# Fitting a nanobody to a PfkB carbohydrate kinase

The surface this nanobody covers belongs to a bacterial carbohydrate kinase PfkB domain-containing protein. Strands and loops bearing aromatic side chains meet the binder's CDR3 loop, while a neighbouring, partly helical patch of glutamates and nonpolar residues meets CDR2.

Target sequence: MKVACFTVATMDYFPQQRRHFPGGNALNQAVRFSDLGLESAFIGAVGTDSAGDTIQSLFEKRHVDTSHMYRLPGATANNQLVNDESGERFGVEGTWTGGVYDEFTMSEADWDHIASFELWSTHADGKHYETALERKSTSNFLVVDFLHFNTYELLLKGRDTVDIAYFGGVPEQQKELEKLSRDFPGVIVLTLGAKGSIAIRDGETFYQPALPLDKVVDTTGCGDAFQSGFTTRYIASRNIQKSLMQGAEMGRKAAMNYGGIQ

Starting nanobody: QVQLVESGGGLVQAGGSLRLSCTASGYTVKDSAMAWYRQAPGKERELVAAIYGLGYKSYADSVKGRFTISRDNTKNTVSLQMDSLKPEDTAVYYCNALTSFGGSGVPRRFWGQGTQVTVSS

Predicted complex (target, then binder):
């Protein structure tokens, strides 16, 4: 099974640990899907800087196809991240730099390349999401990270096209997403950190408690790890409850380490 | 750049009322999750009230029935109506947004500078 992950890759700095780690939704998904045995490709841009070199070396080591990854003049996208006492990570205000990521737009050749890929994975920021809705065919399975607390307008734009919609949030959103699920044929998944996870389809709700662990180190990439686990099991089995369990296992593993990928 | 600016704090006697307002710039409050936190001297910052995408609201147990969060999309503001105030409500009140803004997929917390509420007995 071939998967295309697009387009964000970052080098994240953790000032509390004075360390850099690769990150970003598409980078994390591409690596996680490759580790799960899929033919994984990353489509996007990194800079001609040392962060770009590190990301390219990571993808090569982890068997991610980089034939449509571009080395552009400028900086690789970067961020500073901090963790609270529970290990949840947050971007430091004013430190996001999109660099070449902000300037990059997938070409016709990039879209043509992934047209036959069975799985598309991206996030909903309006940059490539709407084009993915236009280009997706019945041969593609589309999973989208709607991030934390985005407006539900973007979800509804994708209601006939998005197969799995991922949200991070809080239990109070469950009622909102149950209501929306009746106008969204795909599966809606809500991750709740320490309170576990929920999947919703046509008003029916499935619950997975968080798996035990001794210490949360960093939640960076926990959502992305959960998504890769859920997506892979769901495609193979169409069993929502088993997919929640595999998502929870992958999220637990990620929470014990700093950065999205080590 | 996201900026959140609180107003409406002040000194009030117990049993009185105040209305806090939070105006956002560089961030749209429509259909977004917004929250009020407070921090009393020597205590950790605690969640007071939140409003979510479709207008669902949540409150800390200590303020239920006394505080009301609301959103005005035309003014790009979130408000906290505080009634039946108690000395225990004395704190700096902060407006907060939690979103995965900026394309990285990482949640970001945006805080206002805070507004002081002092409730005298």
């Amino acid at each position: 099974m071939k998967v295309a992950c697009f387009t964000v890759a970052t080098m994240d700095y953790f000032p509390q640990q004075r360390r850099h780690f690769p990150g970003g939704n598409a980078l994390n998904q591409a690596v996680r899907f490759s580790d799960l045995g899929l033919e994984s490709a990353f489509i996007g841009a990194v800079g001609t800087d040392s962060a770009g070199d590190t990301i390219q070396s990571l993808f090569e080591k982890r068997h991610v196809d980089t034939s449509h990854m571009y080395r552009l003049p400028g900086a690789t996208a970067n961020n500073q991240l901090v963790n609270d006492e529970s290990g949840e990570r947050f971007g430091v205000e004013g430190t996001w730099t999109g660099g070449v990521y902000d300037e990059f737009t997938m070409s016709e050749a990039d879209w043509d390349h992934i047209a036959s890929f069975e799985l598309w994975s991206t996030h909903a920021d309006g940059k490539h999401y709407e084009t993915a809705l236009e280009r997706k065919s019945t041969s593609n399975f589309l999973v989208v990270d709607f991030l934390h607390f985005n407006t539900y307008e973007l979800l509804l734009k994708g209601r006939d096209t998005v197969d799995i919609a991922y949200f991070g949030g809080v239990p109070e959103q469950q009622k909102e997403l149950e209501k929306l699920s009746r106008d969204f044929p795909g599966v809606i998944v809500l991750t709740l950190g320490a309170k576990g996870s929920i999947a919703i389809r046509d008003g029916e709700t499935f619950y997975q408690p968080a798996l035990p662990l001794d210490k949360v180190v960093d939640t960076t990439g926990c959502g992305d790890a959960f998504q890769s686990g859920f997506t892979t099991r769901y495609i193979a089995s169409r069993n929502i409850q088993k997919s929640l369990m595999q998502g929870a296992e992958m999220g637990r593993k990620a929470a014990m380490n700093y950065g999205g990928i080590q | 750049q996201v900026q959140l600016v609180e107003s409406g704090g002040g000194l009030v006697q117990a049993g009185g009322s105040l209305r806090l307002s939070c105006t956002a710039s560089g961030y749209t409050v429509k259909d977004s999750a917004m929250a009020w936190y407070r921090q009393a001297p020597g205590k950790e910052r605690e969640l007071v009230a939140a409003i979510y995408g479709l207008g669902y609201k949540s409150y800390a147990d200590s303020v239920k029935g006394r505080f009301t969060i609301s959103r005005d999309n035309t003014k790009n503001t979130v408000s906290l109506q505080m009634d039946s105030l108690k000395p225990e409500d004395t704190a700096v009140y902060y407006c907060n947004a939690l979103t995965s803004f900026g394309g990285s997929g990482v949640p970001r917390r945006f805080w206002g500078q805070g507004t002081q509420v002092t409730v005298s007995s």

All structures and binding outcomes here are computed predictions, and none has been measured. Numbering runs sequentially along each chain, without an antibody numbering scheme. Each variant is made from, and compared with, the best design so far, called the parent.

## 1. What do D31→N and Y52→N do?

In the parent, D31 rests against target T151, and Y52 against target V170 and E172. The variant ranks far lower. It cannot be placed reliably on the target; lost aromatic packing is one possible cause.

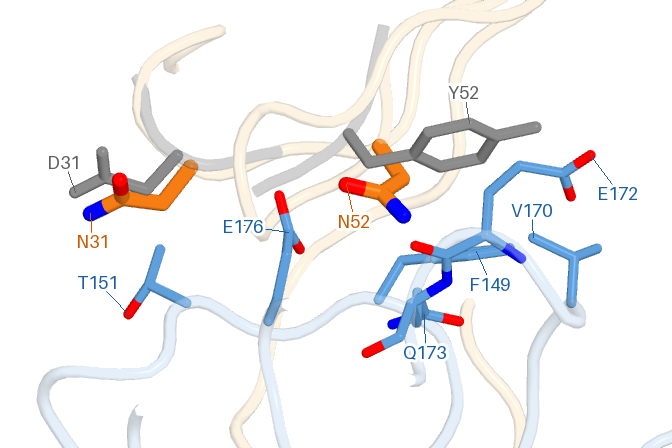
Y52→N and D31→N overlaid on the parent's pose near target T151, V170 and E172, with old side chains gray, new ones orange and target residues blue. Here and below, any dashes link polar atoms that lie close in one sampled model; the text goes by what most predictions agree on, which may be fewer bonds.

## 2. How do G102→S and R109→Q fare?

G102 grazes target W96, and R109 lies against target F90. Predicted binding is much weaker. No dependable pose emerges, so contacts cannot show which replacement matters.

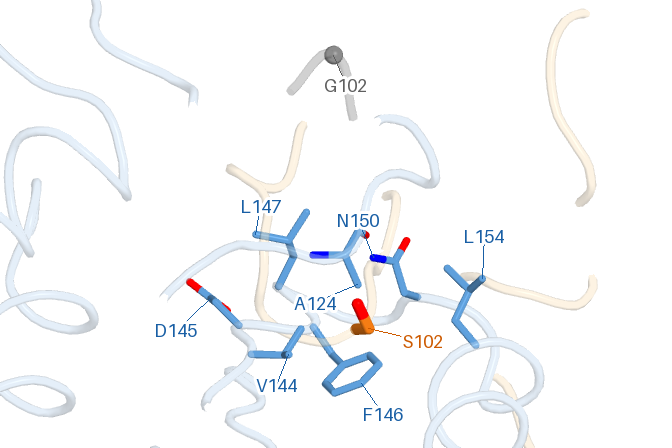
G102→S overlaid on the parent's pose near target D145, F146 and L147.

## 3. What follows from D31→E and R108→G?

D31 touches target T151, while R108 meets target G91 and hydrogen-bonds to N79 and the V92 backbone. The variant is far inferior by the score. Its placement is uncertain, but glycine has no side chain to take over arginine's contacts, which may contribute.

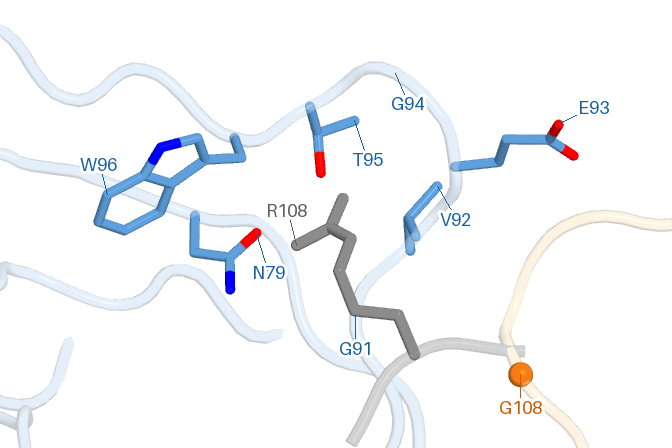
R108→G overlaid on the parent's pose near target N79, G91 and V92.

## 4. What happens with G102→F and R109→N?

The parent's G102 skims target W96, and its R109 contacts target F90. The pair is predicted to weaken binding greatly. Without a trustworthy pose, lost loop flexibility and a shorter reach from 109 remain guesses.

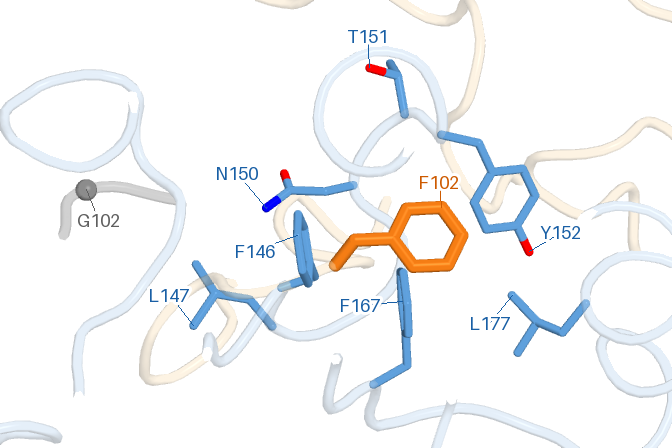
G102→F overlaid on the parent's pose near target F146, L147 and Y152.

## 5. Where do S100→D and G103→M rank?

S100 touches target L147 and hydrogen-bonds to H148; the G103 backbone bonds to target H123. This variant ranks far lower. Its contacts are unresolved, though aspartate could be repelled by target D125 and methionine could crowd the loop.

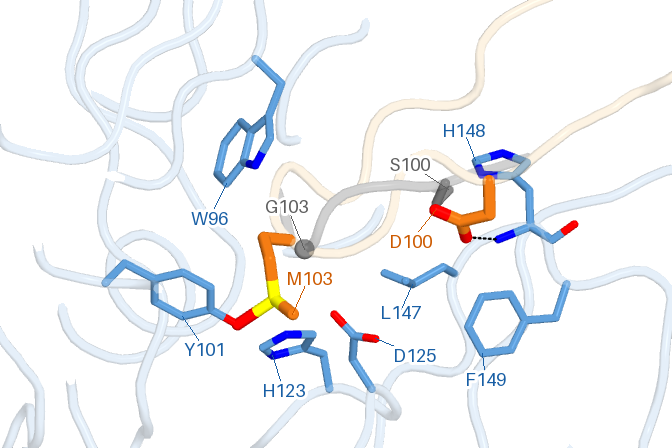
G103→M and S100→D with target H123, D125, L147 and H148.

## 6. How do G53→I and G102→F compare with the parent?

The G53 backbone hydrogen-bonds to target E176, and G102 lightly touches target W96. Predicted binding is far weaker. The complex is poorly defined, perhaps because bulky residues disturb loop shapes that glycine permits.

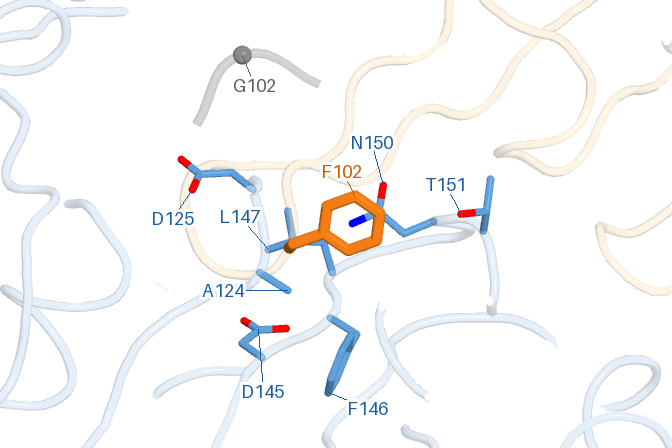
G102→F overlaid on the parent's pose near target D125, F146 and L147.

## 7. What comes of L98→I and S100→T?

L98 leans on target F90, while S100 contacts target L147 and bonds to H148. The variant ranks higher and becomes the parent.

I98 reaches target F149 as well as F90. T100 keeps target L147 and now hydrogen-bonds to D125. Elsewhere, the G103 backbone gains a bond to target Y101, and D31 leaves target T151. Both new residues branch close to the backbone, which may steady CDR3, but neither can be credited alone.

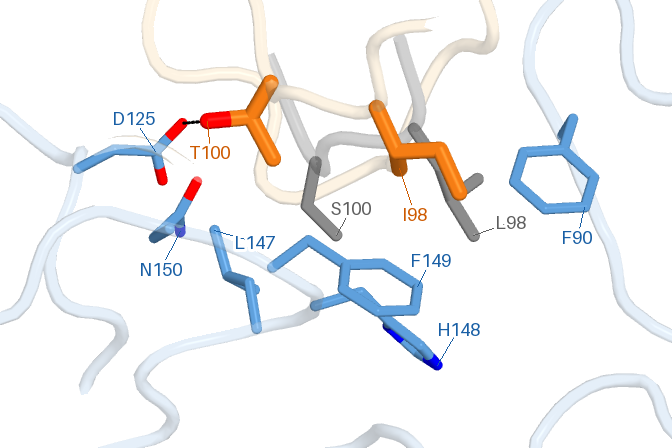
S100→T and L98→I with target F90, D125, L147 and F149.

## 8. What is the effect of T100→V and G103→Y?

T100 bonds to target D125 and touches L147; the G103 backbone bonds to target Y101 and H123. The result is far inferior by the score, with no reliable placement. Valine resembles threonine but lacks its hydroxyl, and tyrosine may not fit where glycine sits. Either could be responsible.

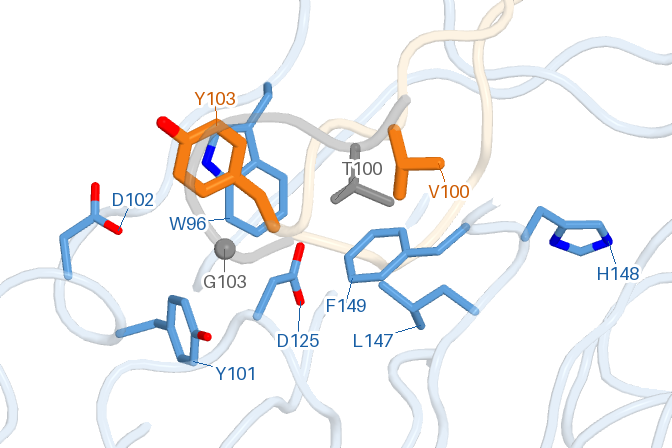
G103→Y and T100→V with target W96, Y101, D125 and L147.

## 9. How do G105→R and V106→T affect the design?

G105 makes only glancing contact with target H123, D125 and L147, as V106 does with target N79, L81, F90 and G91. The replacements are predicted to weaken binding sharply. The pose is unresolved; even a lightly contacting position may lack room for arginine.

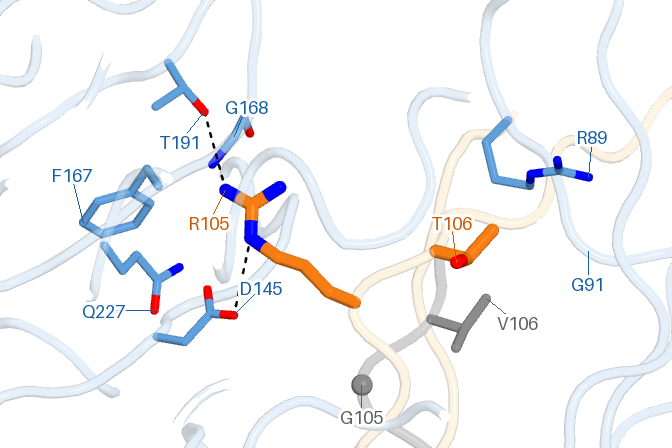
G105→R and V106→T overlaid on the parent's pose near target R89, G91, D145 and F167.

## 10. What about I98→F and P107→F?

I98 sits against target F90 and F149. P107 meets target F90 and H148 and shares a backbone hydrogen bond with G91. The variant ranks far lower and has no convincing pose. Two added rings may overfill this aromatic patch, and losing proline may loosen the loop.

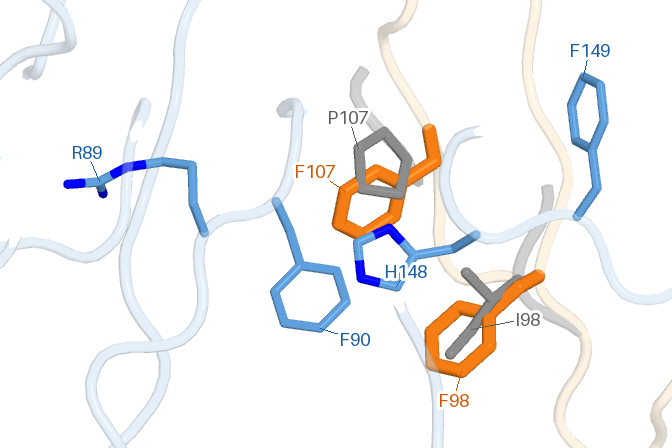
P107→F and I98→F with target F90, H148 and F149.

## 11. What do S32→N and R108→Y change?

S32, in CDR1, brushes target T151, while R108 in this parent lies against target G91 and W96. Predicted binding is stronger, and both replacements carry forward.

N32 hydrogen-bonds to the target T151 backbone. Y108 lies along target G91, V92 and E93 and bonds to N79, while the S104 backbone gains a bond to target D125. Tyrosine plausibly suits this stretch by combining a flat face with a polar tip, though N32 may also contribute.

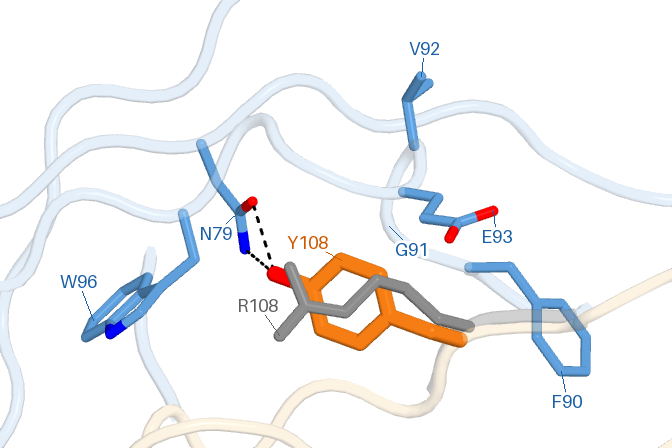
R108→Y with target N79, G91, V92 and E93.

## 12. How do Y52→Q and S104→A fare?

Y52 covers target V170, E172 and Q173. S104 touches target W96 and bonds through its backbone to D125. The variant is far inferior by the score.

Q52 contacts target E172 and E176, and A104 keeps only target W96. T100 also loses target D125, and S58 loses target E172. The cost may lie in the missing ring, the lost bonds to D125, or both.

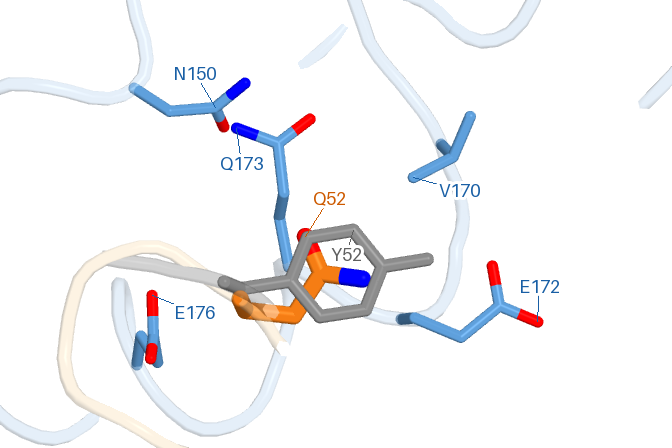
Y52→Q with target V170, E172, Q173 and E176.

## 13. Where do S58→N and Y108→H rank?

S58 touches target E172; Y108 bonds to target N79 and spans G91 to E93. The variant ranks far lower.

N58 adds a hydrogen bond to target E172, but H108 retains only target G91, and S104 loses its bond to target D125. Histidine is probably too short to reproduce tyrosine's contacts.

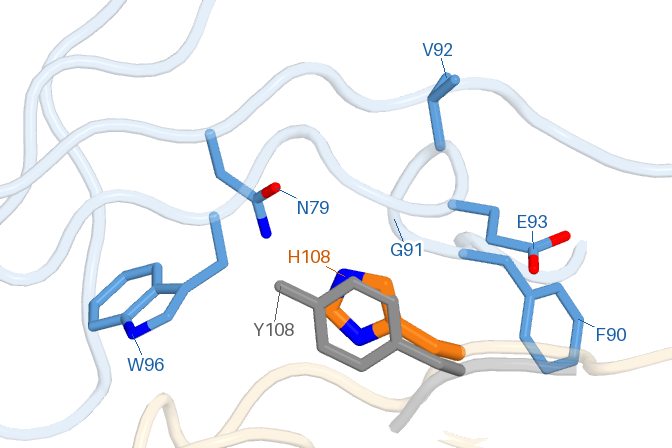
Y108→H with target N79, G91, V92 and E93.

## 14. What follows from N32→S and Y56→L?

N32 bonds to the target T151 backbone. Y56 rests against target K175 and E176, with a backbone bond to the latter. The variant is superior by the score and becomes the parent.

The restored S32 hardly reaches target T151, while L56 settles against target Y152, E176 and L180. Y52 trades target V170 and E172 for Y152, and G53 loses its bond to target E176. In the framework, V2 gains a backbone bond to target E93 and L47 meets target E172. Leucine's fit to the nonpolar patch may outweigh the lost hydrogen bonds, although it is not tested alone.

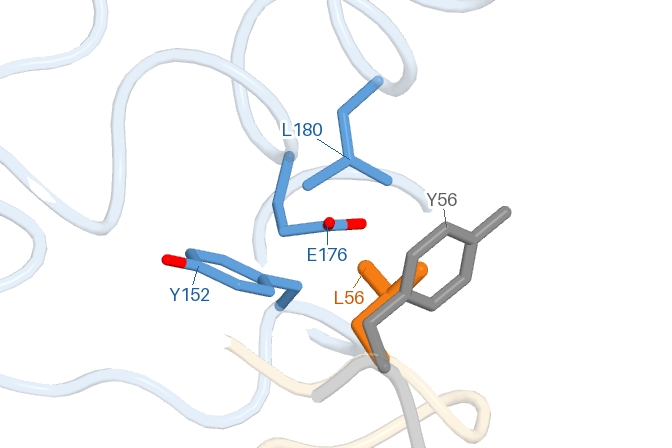
Y56→L with target Y152, E176 and L180, the old binder overlaid on the new pose.

## 15. What happens with G105→N and Y108→I?

The G105 backbone now bonds to target D125, while Y108 engages target N79 and G91 to E93. Predicted binding is much weaker.

The binder shifts. N105 touches target N25 instead, and I108 keeps only target G91 and E93. CDR2 regains target V170 and E176 contacts through Y52 and L54, but Y52 leaves target Y152 and the new framework contacts vanish. Added bulk at 105 and the missing polar tip at 108 are both plausible causes.

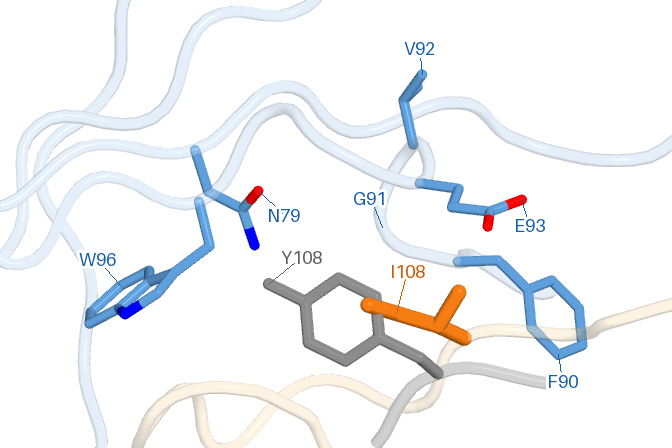
Y108→I with target N79, G91 and E93.

## 16. What is the effect of L54→M and R109→K?

L54 nestles against target Y152, E153 and L156. R109 contacts target F90 and, in this parent, forms a salt bridge with D84. The variant ranks lower.

M54 keeps leucine's contacts and adds a backbone bond to target E153. K109 retains target F90 but loses the salt bridge, suggesting that arginine's reach and forked tip matter beyond its charge.

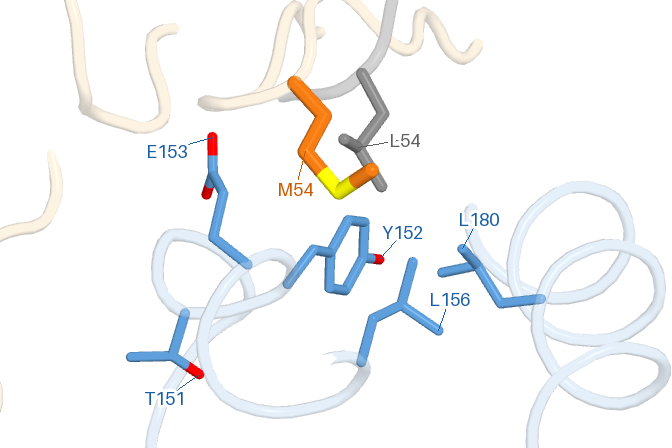
L54→M with target Y152, E153 and L156.

## 17. What comes of G103→N and G105→V?

Both glycines hydrogen-bond through their backbones, G103 to target Y101 and H123, and G105 to target D125. The pair is predicted to weaken binding greatly.

Those bonds disappear, along with the bond from S104 to target D125. N103 touches target K127, and V105 meets target V8, W96, Y101 and H123. The side chains probably hold the backbone away from its partners.

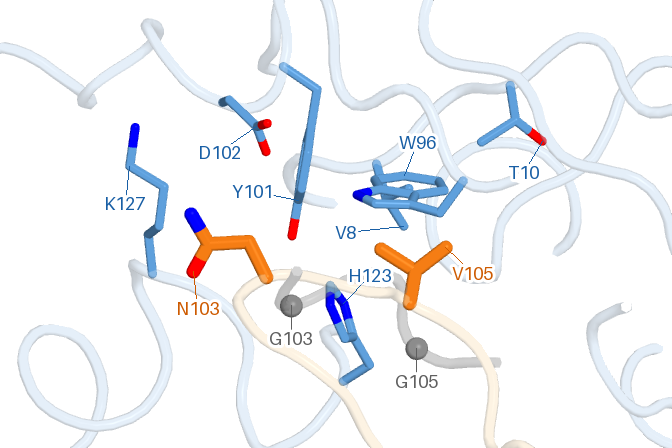
G105→V and G103→N with target V8, W96, Y101, H123 and K127.

## What this target wants from a binder

Variant 14 is the best overall and ranks far higher than the start. It carries Y56→L, L98→I, S100→T and R108→Y.

Final nanobody: QVQLVESGGGLVQAGGSLRLSCTASGYTVKDSAMAWYRQAPGKERELVAAIYGLGLKSYADSVKGRFTISRDNTKNTVSLQMDSLKPEDTAVYYCNAITTFGGSGVPYRFWGQGTQVTVSS

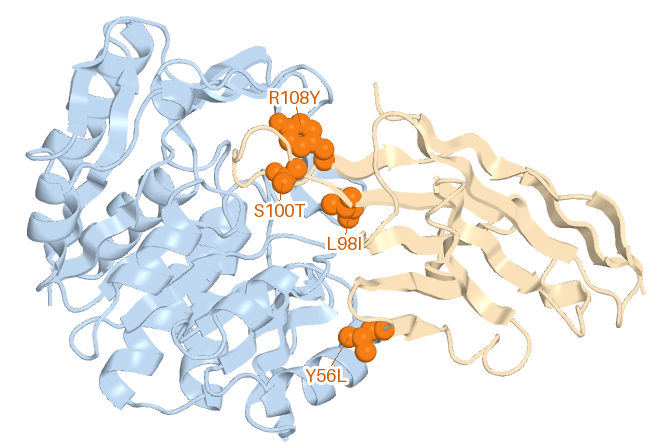
The final complex, with the target pale blue, the binder pale orange and side chains that differ from the start as orange spheres.

Because replacements come in pairs, preferences at single positions are inferences. In CDR3, the predictions favor compact nonpolar I98 and P107 against target F90 and its aromatic neighbours, and a small hydroxyl-bearing residue at 100 facing target D125. They also favor glycines at 103 and 105 for close backbone bonding, tyrosine at 108 to reach target N79, and arginine at 109 for target D84. In CDR2, they favor Y52, L54 and L56 gathered around target Y152.

The changes to avoid, by these predictions, are adding side chains to the CDR3 glycines, putting large rings at 98 and 107, exchanging Y52 for an amide, and shortening the side chains at 108 or 109.